Substitutions in a nanobody against a TetR family regulator

Target, a TetR family transcription regulator from Bacillaceae: MPKQTFFNLNDDKKNKLVEAAREEFSRVSLYEASIANILKRAEIPRGSFYQYFRDKEDAFFYLLNEHAEERHKNFIENLKAFNGDLFQAMTEVYKTVFQFSRENGNSNFIRNVLMNMNYKIEHAFTKNLTKQNIEHRFHDIYQLVDMEALHVSNEKEFYHLMQILIAVTFHNLVHCVSNEFSETESLDKYISELSLLKKGLVK

Starting binder, a 116-residue nanobody: EVQLVESGGGLVQPGRSLTLSCAASGFIFRKFTMGWYRQAPGKQRELVAAISNKGGYIADSVKGRFTISRDNAKNSIYLQMNSLRPEDTALYYCAAYDSDTFKEYWGQGTQVTVSS

Predicted starting complex, target first:
């Protein structure tokens, strides 16, 4: 977690530091990333990095958590737009993340995360995303989903359904980005898998 | 064959209004969620509004200015855009979603340009 001095930065300095970090983590993996390169891009003194972050992992997971918060917000919006249709909302999130991974701009952070996925990153990603009480997040989602349309009896079964959908979604994103699938190929594969799940889970 | 045809785009001054229309054919209109999306140059496509038998949704970015409606007799949906701003400039797409098959259908888009 970033130190309080990071949160006390004015917006211009904070954004400059965050942009510099994002550029470095877009260039190489977390383990190859250089604090020196971040400092040079942010135009701050060498010792200043540790005023804001404990280490480069702290900066990396700050960026990843910001993206995860935006994806959760987007998922909630899609649930509302599709009247609690869980499968449509998941499909929209899939498309959004896949599109971000294919953007040719300077901000290819998501593509680099997906292409460099390994056990340590996956474990740290899941751990950091769940630090904010995953049960509370699933409860909010549970309240928005059209439960009457599903073969799900309670919140515990819904939690397991969500874990299945997350696993299928994550696997497809990593697989399709790493193997350079087109958007059409990736979406067709993902939809085919969701359709099989839907046959068993929707009344 | 599913077809969606948008119309009503154009060049308008800030503060003015436009109505977009989307005529649909080739499917059972009442079963589909219909929507309006927009895409500005260099930006991702974003949902603007959606409508189904269960009701309508308006994105927060345009809430209070845009409304969505449908006419079942004409198999059409409408986007009423009031108090238009330069940031509303985009290519606007009509979309239809079949939740049973996950099929999505898109129109060709209609350009809306808001400038003085």
């Amino acid at each position: 977690m970033p130190k309080q001095t990071f949160f006390n930065l004015n917006d211009d300095k904070k954004n400059k530091l965050v942009e510099a970090a994002r550029e470095e983590f877009s260039r190489v993996s977390l383990y190859e990333a250089s604090i020196a390169n971040i400092l040079k891009r942010a135009e701050i003194p060498r010792g200043s990095f540790y005023q804001y972050f404990r280490d480069k992992e702290d900066a990396f997971f700050y960026l990843l958590n910001e993206h995860a918060e935006e994806r959760h917000k987007n998922f909630i919006e899609n649930l509302k737009a599709f009247n609690g249709d869980l499968f449509q909302a998941m499909t929209e999130v899939y498309k959004t993340v896949f599109q971000f991974s294919r953007e040719n701009g300077n901000s290819n952070f998501i593509r680099n995360v997906l292409m460099n996925m390994n056990y340590k990153i996956e474990h740290a990603f899941t751990k950091n995303l769940t630090k904010q009480n995953i049960e509370h997040r699933f409860h909010d989602i549970y309240q928005l989903v059209d439960m009457e349309a599903l073969h799900v009896s309670n919140e515990k079964e819904f939690y397991h359904l969500m874990q299945i959908l997350i696993a299928v979604t994550f696997h497809n994103l990593v697989h399709c980005v790493s193997n350079e699938f087109s958007e059409t190929e990736s979406l067709d594969k993902y939809i085919s898998e969701l359709s099989l799940l839907k046959k068993g889970l929707v009344k | 064959e599913v077809q969606l045809v948008e119309s009503g785009g154009g060049l308008v001054q800030p503060g003015r209004s436009l109505t977009l229309s989307c005529a649909a054919s080739g499917f059972i209109f009442r079963k589909f969620t219909m929507g309006w999306y927009r895409q500005a140059p260099g930006k991702q496509r974003e949902l603007v509004a959606a409508i189904s038998n269960k009701g309508g949704y308006i994105a927060d970015s345009v809430k209070g200015r845009f409304t969505i409606s449908r006419d079942n007799a004409k198999n059409s949906i409408y986007l009423q855009m009031n108090s238009l701003r330069p940031e509303d400039t985009a290519l606007y797409y009509c979309a239809a979603y079949d939740s049973d098959t996950f099929k999505e259908y898109w129109g060709q888009g209609t350009q809306v340009t808001v400038s003085s």

The site is mostly helical. It takes in the target's stretch from Glu77 to Glu103, a second helical segment from Ile191 to Lys198, and Asp146 in a loop. Hydrophobic side chains such as Phe82, Phe87 and Ile191 lie among charged ones such as Asp85, Glu92 and Lys95. The nanobody meets this surface with all three CDR loops and part of its framework. Residues are numbered sequentially along each chain, with no antibody numbering scheme.

Nothing here comes from experimental measurement: the structures and the binding effects are all computational predictions. Each round makes one or more substitutions in the baseline, meaning the best binder so far, and is compared with it.

Round 1. Y97H changes a CDR3 tyrosine that rests against the target's Phe82. In terms of predicted binding, this is a large improvement over the starting design, and it becomes the baseline. His97 keeps the Phe82 contact and adds a hydrogen bond to the target's Glu92, while the binder's Leu47 and Tyr57 both pick up contacts with target Glu77. A smaller, more polar ring probably fits better between an aromatic and an acidic neighbour, and may let the rest of the nanobody settle.

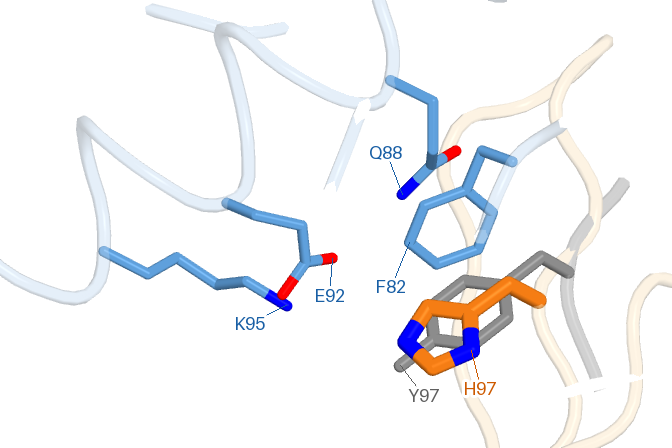
Y97H beside target Phe82, Gln88, Glu92 and Lys95, with the old side chain in gray, the new one in orange and target residues in blue. The close-ups each come from a single predicted structure, whose polar contacts are dashed; a bond that most other predictions lack is treated as absent in the text.

Round 2. E104S replaces a CDR3 glutamate that forms a salt bridge with the target's Lys95 and also sits near its like-charged Glu92. The variant is predicted to engage the target about as strongly as the baseline, which stays as it is. Ser104 hydrogen bonds to Lys95, and the binder's Phe102 loses its packing against target Lys198. Giving up an attraction and a repulsion together plausibly comes out even.

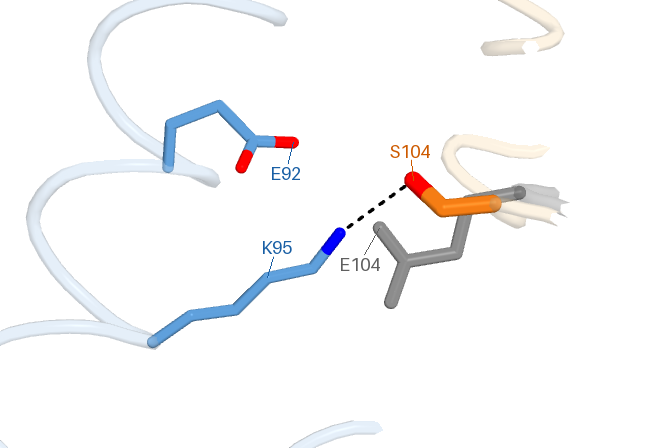
E104S with target Glu92 and Lys95.

Round 3. K103Y alters a CDR3 lysine that has no consistent contact with the target. The computed interface is likely worse than the baseline's, so Lys103 stays. Tyr103 only grazes the target's Asp188, and the contacts offer no clear explanation for the drop.

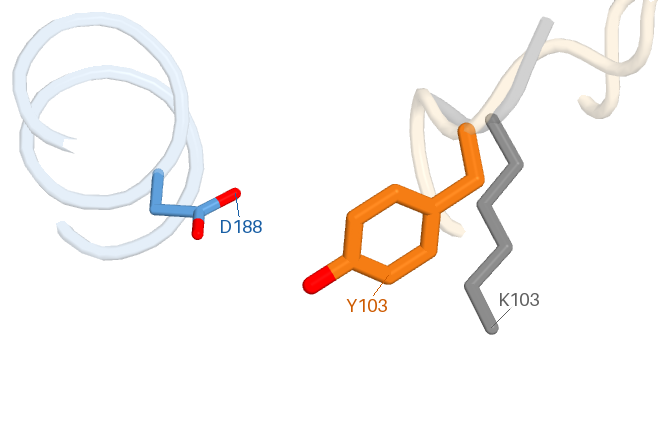
K103Y with target Asp188.

Round 4. G56A adds a methyl group at a CDR2 position with no regular partner on the target. If we introduce it, we see essentially steady predicted binding, and the baseline is unchanged. Ala56 finds no partner either, so the methyl seems to be tolerated without contributing.

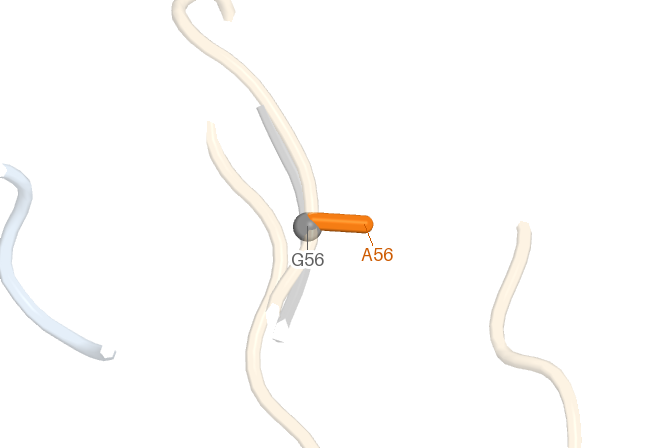
G56A, with no target residue near enough to be drawn.

Round 5. T33I, S52N and D100Y go in together. In the baseline, Thr33 in CDR1 lies against the target's Phe82, Ser52 in CDR2 hydrogen bonds to its Asn83, and Asp100 in CDR3 brushes its Lys198. For predicted binding, the combination is a large step backward and is dropped. The variant cannot be placed on the target with confidence, so there are no new contacts to read. Disturbing the neighbouring Phe82 and Asn83 contacts could be the cause, but the three effects cannot be separated.

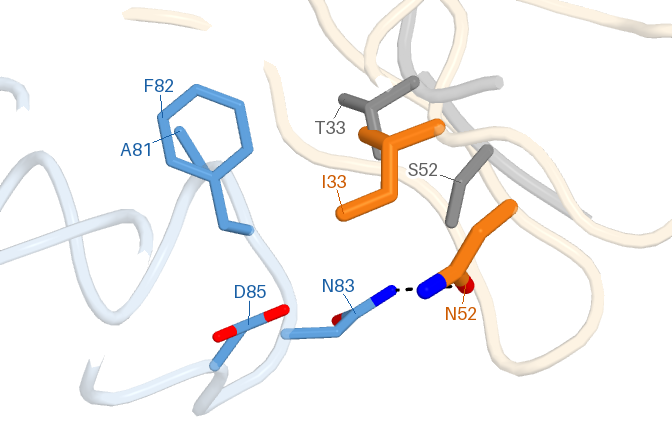
T33I and S52N with target Ala81, Phe82, Asn83 and Asp85.

Round 6. This round combines G55H in CDR2 with D98N and F102M in CDR3. Gly55 and Asp98 lightly touch the target's Asn83 and Gln88 respectively, while Phe102 nestles among its Phe87, Thr91, Ile191, Leu194 and Lys198. The variant is predicted to engage less strongly than the baseline and is not kept. Met102 holds on to the last three partners but loses Phe87 and Thr91, and neither His55 nor Asn98 makes a lasting contact. Packing on target Glu77 and Asn83 also falls away, and the binder's Asp60 ends up near the like-charged Glu77. A flexible methionine may fill the hydrophobic patch less well than a ring, though the other substitutions could share the blame.

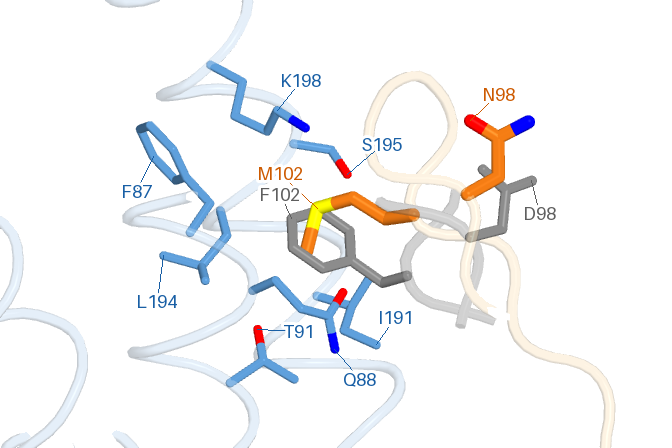
F102M and D98N with target residues including Phe87, Gln88, Thr91, Ile191, Leu194 and Lys198.

Round 7. D100L swaps the CDR3 aspartate at the edge of the target's Lys198 for a hydrophobic residue of similar size. The modelled interface is likely poorer than that of the baseline, so Asp100 stays. Leu100 makes only the same glancing contact, and the binder's Leu47 comes off target Glu77. Leucine apparently finds little to bury itself against, and a loose attraction to the lysine may be lost.

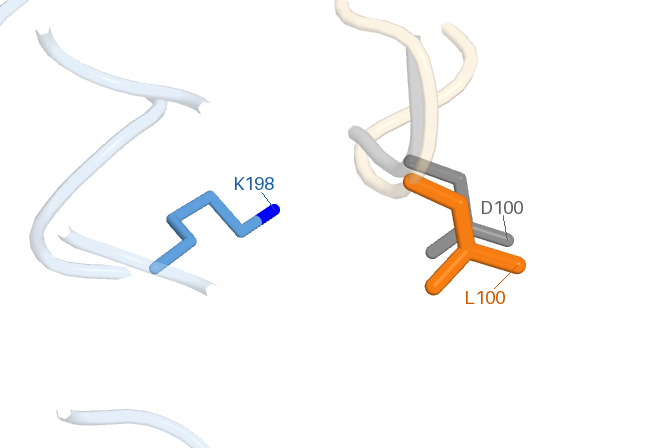
D100L with target Lys198.

Round 8. Y57D replaces a CDR2 tyrosine that lies across the target's Glu77, Lys80 and Ala81 and hydrogen bonds to Glu77. With this substitution we see much looser predicted binding, and it is discarded. Asp57 still touches Lys80 and Ala81 but no longer Glu77. The binder's Leu47 and Lys54 also lose packing, and new contacts from its framework residues Tyr37 and Gln44 do not compensate. The likely problem is that aspartate removes a broad ring and a hydrogen bond donor while bringing negative charge toward a glutamate.

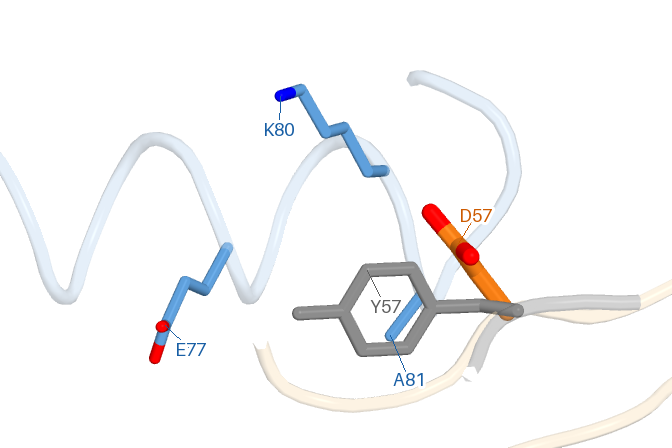
Y57D with target Glu77, Lys80 and Ala81.

Round 9. G55H now comes with S99Y and F102Q. Gly55 skims the target's Asn83, Ser99 in CDR3 hydrogen bonds to its Asp85 and has a backbone hydrogen bond with its Lys198, and Phe102 occupies the patch around its Phe87 and Ile191. In terms of predicted binding, the set falls far behind the baseline and is dropped. No reliable bound arrangement emerges. A polar amide on a hydrophobic patch and a bulky ring in place of serine are both plausible causes, but neither is tested alone.

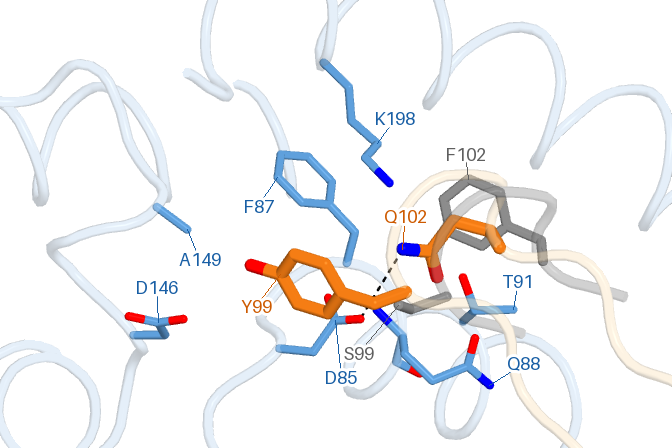
F102Q and S99Y with target residues including Asp85, Phe87, Gln88, Thr91 and Lys198.

Round 10. T33Y is combined with K103Y and E104S. Beforehand, Thr33 touches the target's Phe82, Lys103 has no stable partner, and Glu104 pairs with the target's Lys95 close to its Glu92. The variant is predicted to engage more strongly than the baseline, and all three substitutions are carried forward alongside His97. Tyr33 spreads over target Phe82, Asp85 and Gln88 and hydrogen bonds to Asp85. Ser104 hydrogen bonds to Lys95, which also gains a backbone hydrogen bond with the binder's Phe102, while Tyr103 makes no consistent contact. Since K103Y alone is unfavorable and E104S alone is neutral, the longer reach of Tyr33 is a reasonable explanation, although it is not isolated and the three may act together.

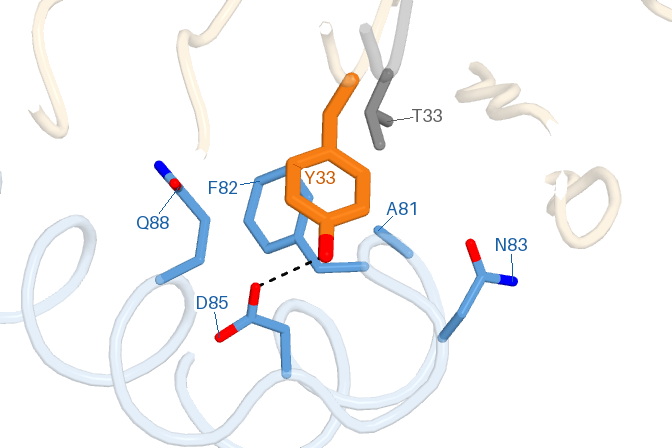
T33Y with target Ala81, Phe82, Asn83, Asp85 and Gln88.

Round 11. Y33M, Y57E and S99Q change one residue in each CDR. Tyr33 covers the target's Phe82, Asp85 and Gln88, Tyr57 covers its Glu77, Lys80 and Ala81, and Ser99 has the backbone hydrogen bond with its Lys198. The computed interface is likely far worse than the baseline's, and the variant is set aside. Its position on the target is too uncertain to give contacts. Both tyrosines donate hydrogen bonds to carboxylates, a job that methionine and glutamate are poorly suited to, which may account for part of the loss.

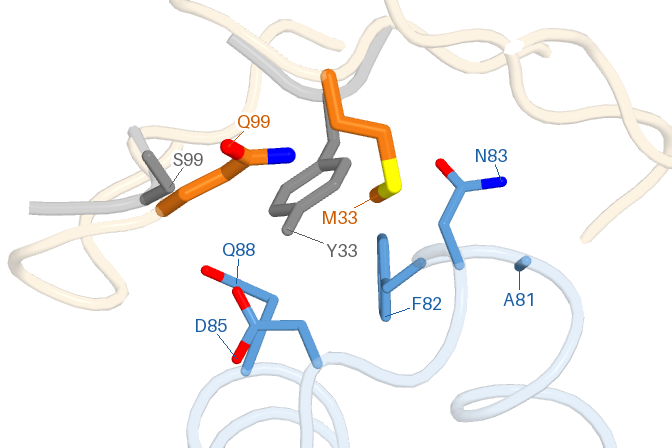
Y33M and S99Q, laid onto the earlier design's pose, with target Ala81, Phe82, Asn83, Asp85 and Gln88.

Round 12. Y33F, G55M and Y57W put other aromatics in place of the tyrosines bonded to the target's Asp85 and Glu77, and add a side chain to the glycine beside its Asn83. If we introduce them, predicted binding becomes much looser, so the baseline stands. Again there is no trustworthy model of the complex. The tyrosine hydroxyls may matter, or the extra bulk at binder positions 55 and 57 may not fit.

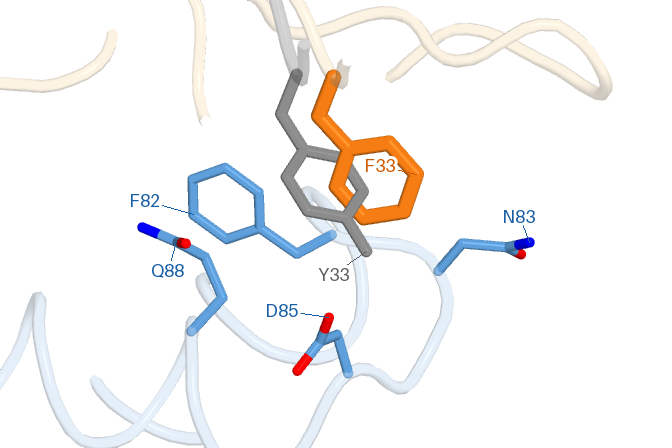
Y33F with target Phe82, Asn83, Asp85 and Gln88.

Round 13. G55N changes only the CDR2 glycine that brushes the target's Asn83. It is a step backward in predicted binding and is not kept. Asn55 does pack against Asn83 and hydrogen bond to it, but the binder's neighbouring Lys54 loses its salt bridge to target Asp146. Glycine may allow a loop shape that positions Lys54, in which case the new hydrogen bond costs more than it returns.

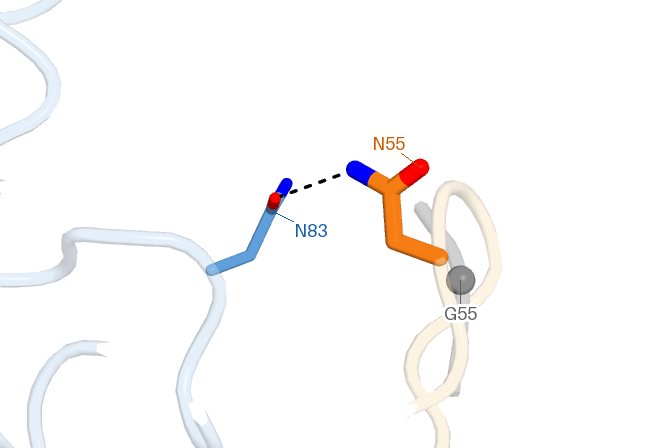
G55N with target Asn83.

Round 14. H97Y restores the starting residue in CDR3, where the current baseline's histidine leans on the target's Phe82. This variant is expected to engage less strongly, so His97 stays. Tyr97 packs against both Phe82 and target Glu92, so lost contact is not the explanation. Histidine is preferred here even without a steady hydrogen bond to Glu92, which suggests that its size or polarity matters beyond that one bond.

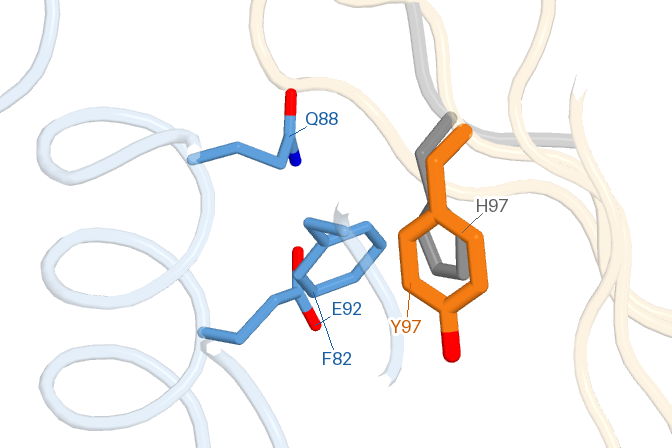
H97Y with target Phe82, Gln88 and Glu92.

Round 15. Y33K puts a lysine in place of the CDR1 tyrosine that contacts the target's Phe82, Asp85 and Gln88. The modelled interface is likely far worse than that of the baseline, which keeps Tyr33. Lysine could in principle pair with Asp85, but the variant has no dependable placement on the target. A flexible, charged chain is probably a poor replacement for a ring next to Phe82.

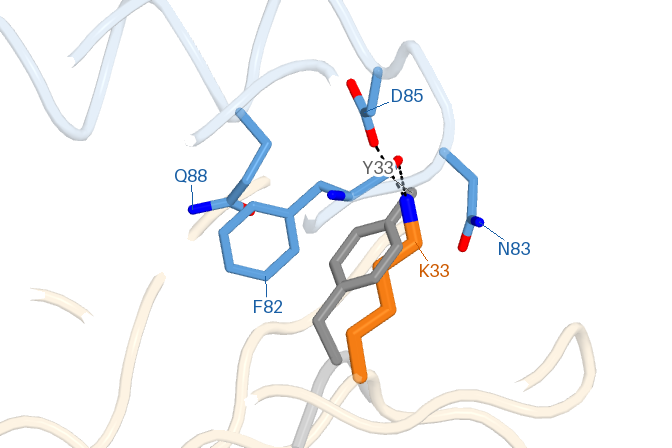
Y33K with target Phe82, Asn83, Asp85 and Gln88.

The best design of the series is the one from round 10, carrying T33Y, Y97H, K103Y and E104S. It is predicted to bind far better than the start, and its interface is modelled with confidence.

Its sequence: EVQLVESGGGLVQPGRSLTLSCAASGFIFRKFYMGWYRQAPGKQRELVAAISNKGGYIADSVKGRFTISRDNAKNSIYLQMNSLRPEDTALYYCAAHDSDTFYSYWGQGTQVTVSS

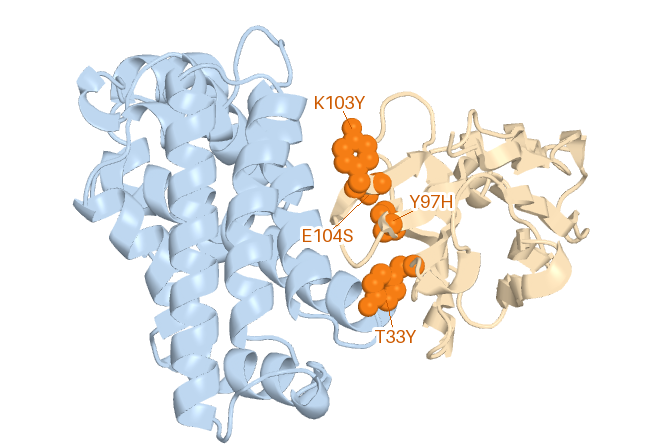
The whole final complex, with the target in pale blue, the binder in pale orange and the side chains that differ from the start as orange spheres.

For this target, the predictions favor rings on the hydrophobic surfaces, with polar groups where those surfaces border acidic residues. The binder's Tyr33 and His97 share the target's Phe82, with Tyr33 also bonding to its Asp85. Tyr57 lies along the target helix at Glu77, Lys80 and Ala81, and Phe102 covers the target patch around Phe87 and Ile191, although the case for phenylalanine rests on combined substitutions.

Around that core, the favored design has small polar residues: Ser52, Ser99 and Ser104 meet the target's Asn83, Lys198 and Lys95 respectively. It also keeps Gly55 next to the salt bridge from Lys54 to target Asp146. Binder position 104 accepts glutamate or serine, position 56 accepts glycine or alanine, and Tyr103 shows no benefit of its own. The predictions argue against an acid at binder position 57, lysine at 33, tyrosine at 97, leucine at 100 and, more tentatively, a non-aromatic residue at 102. They also discourage adding a contact at the rim when it costs an existing one nearby.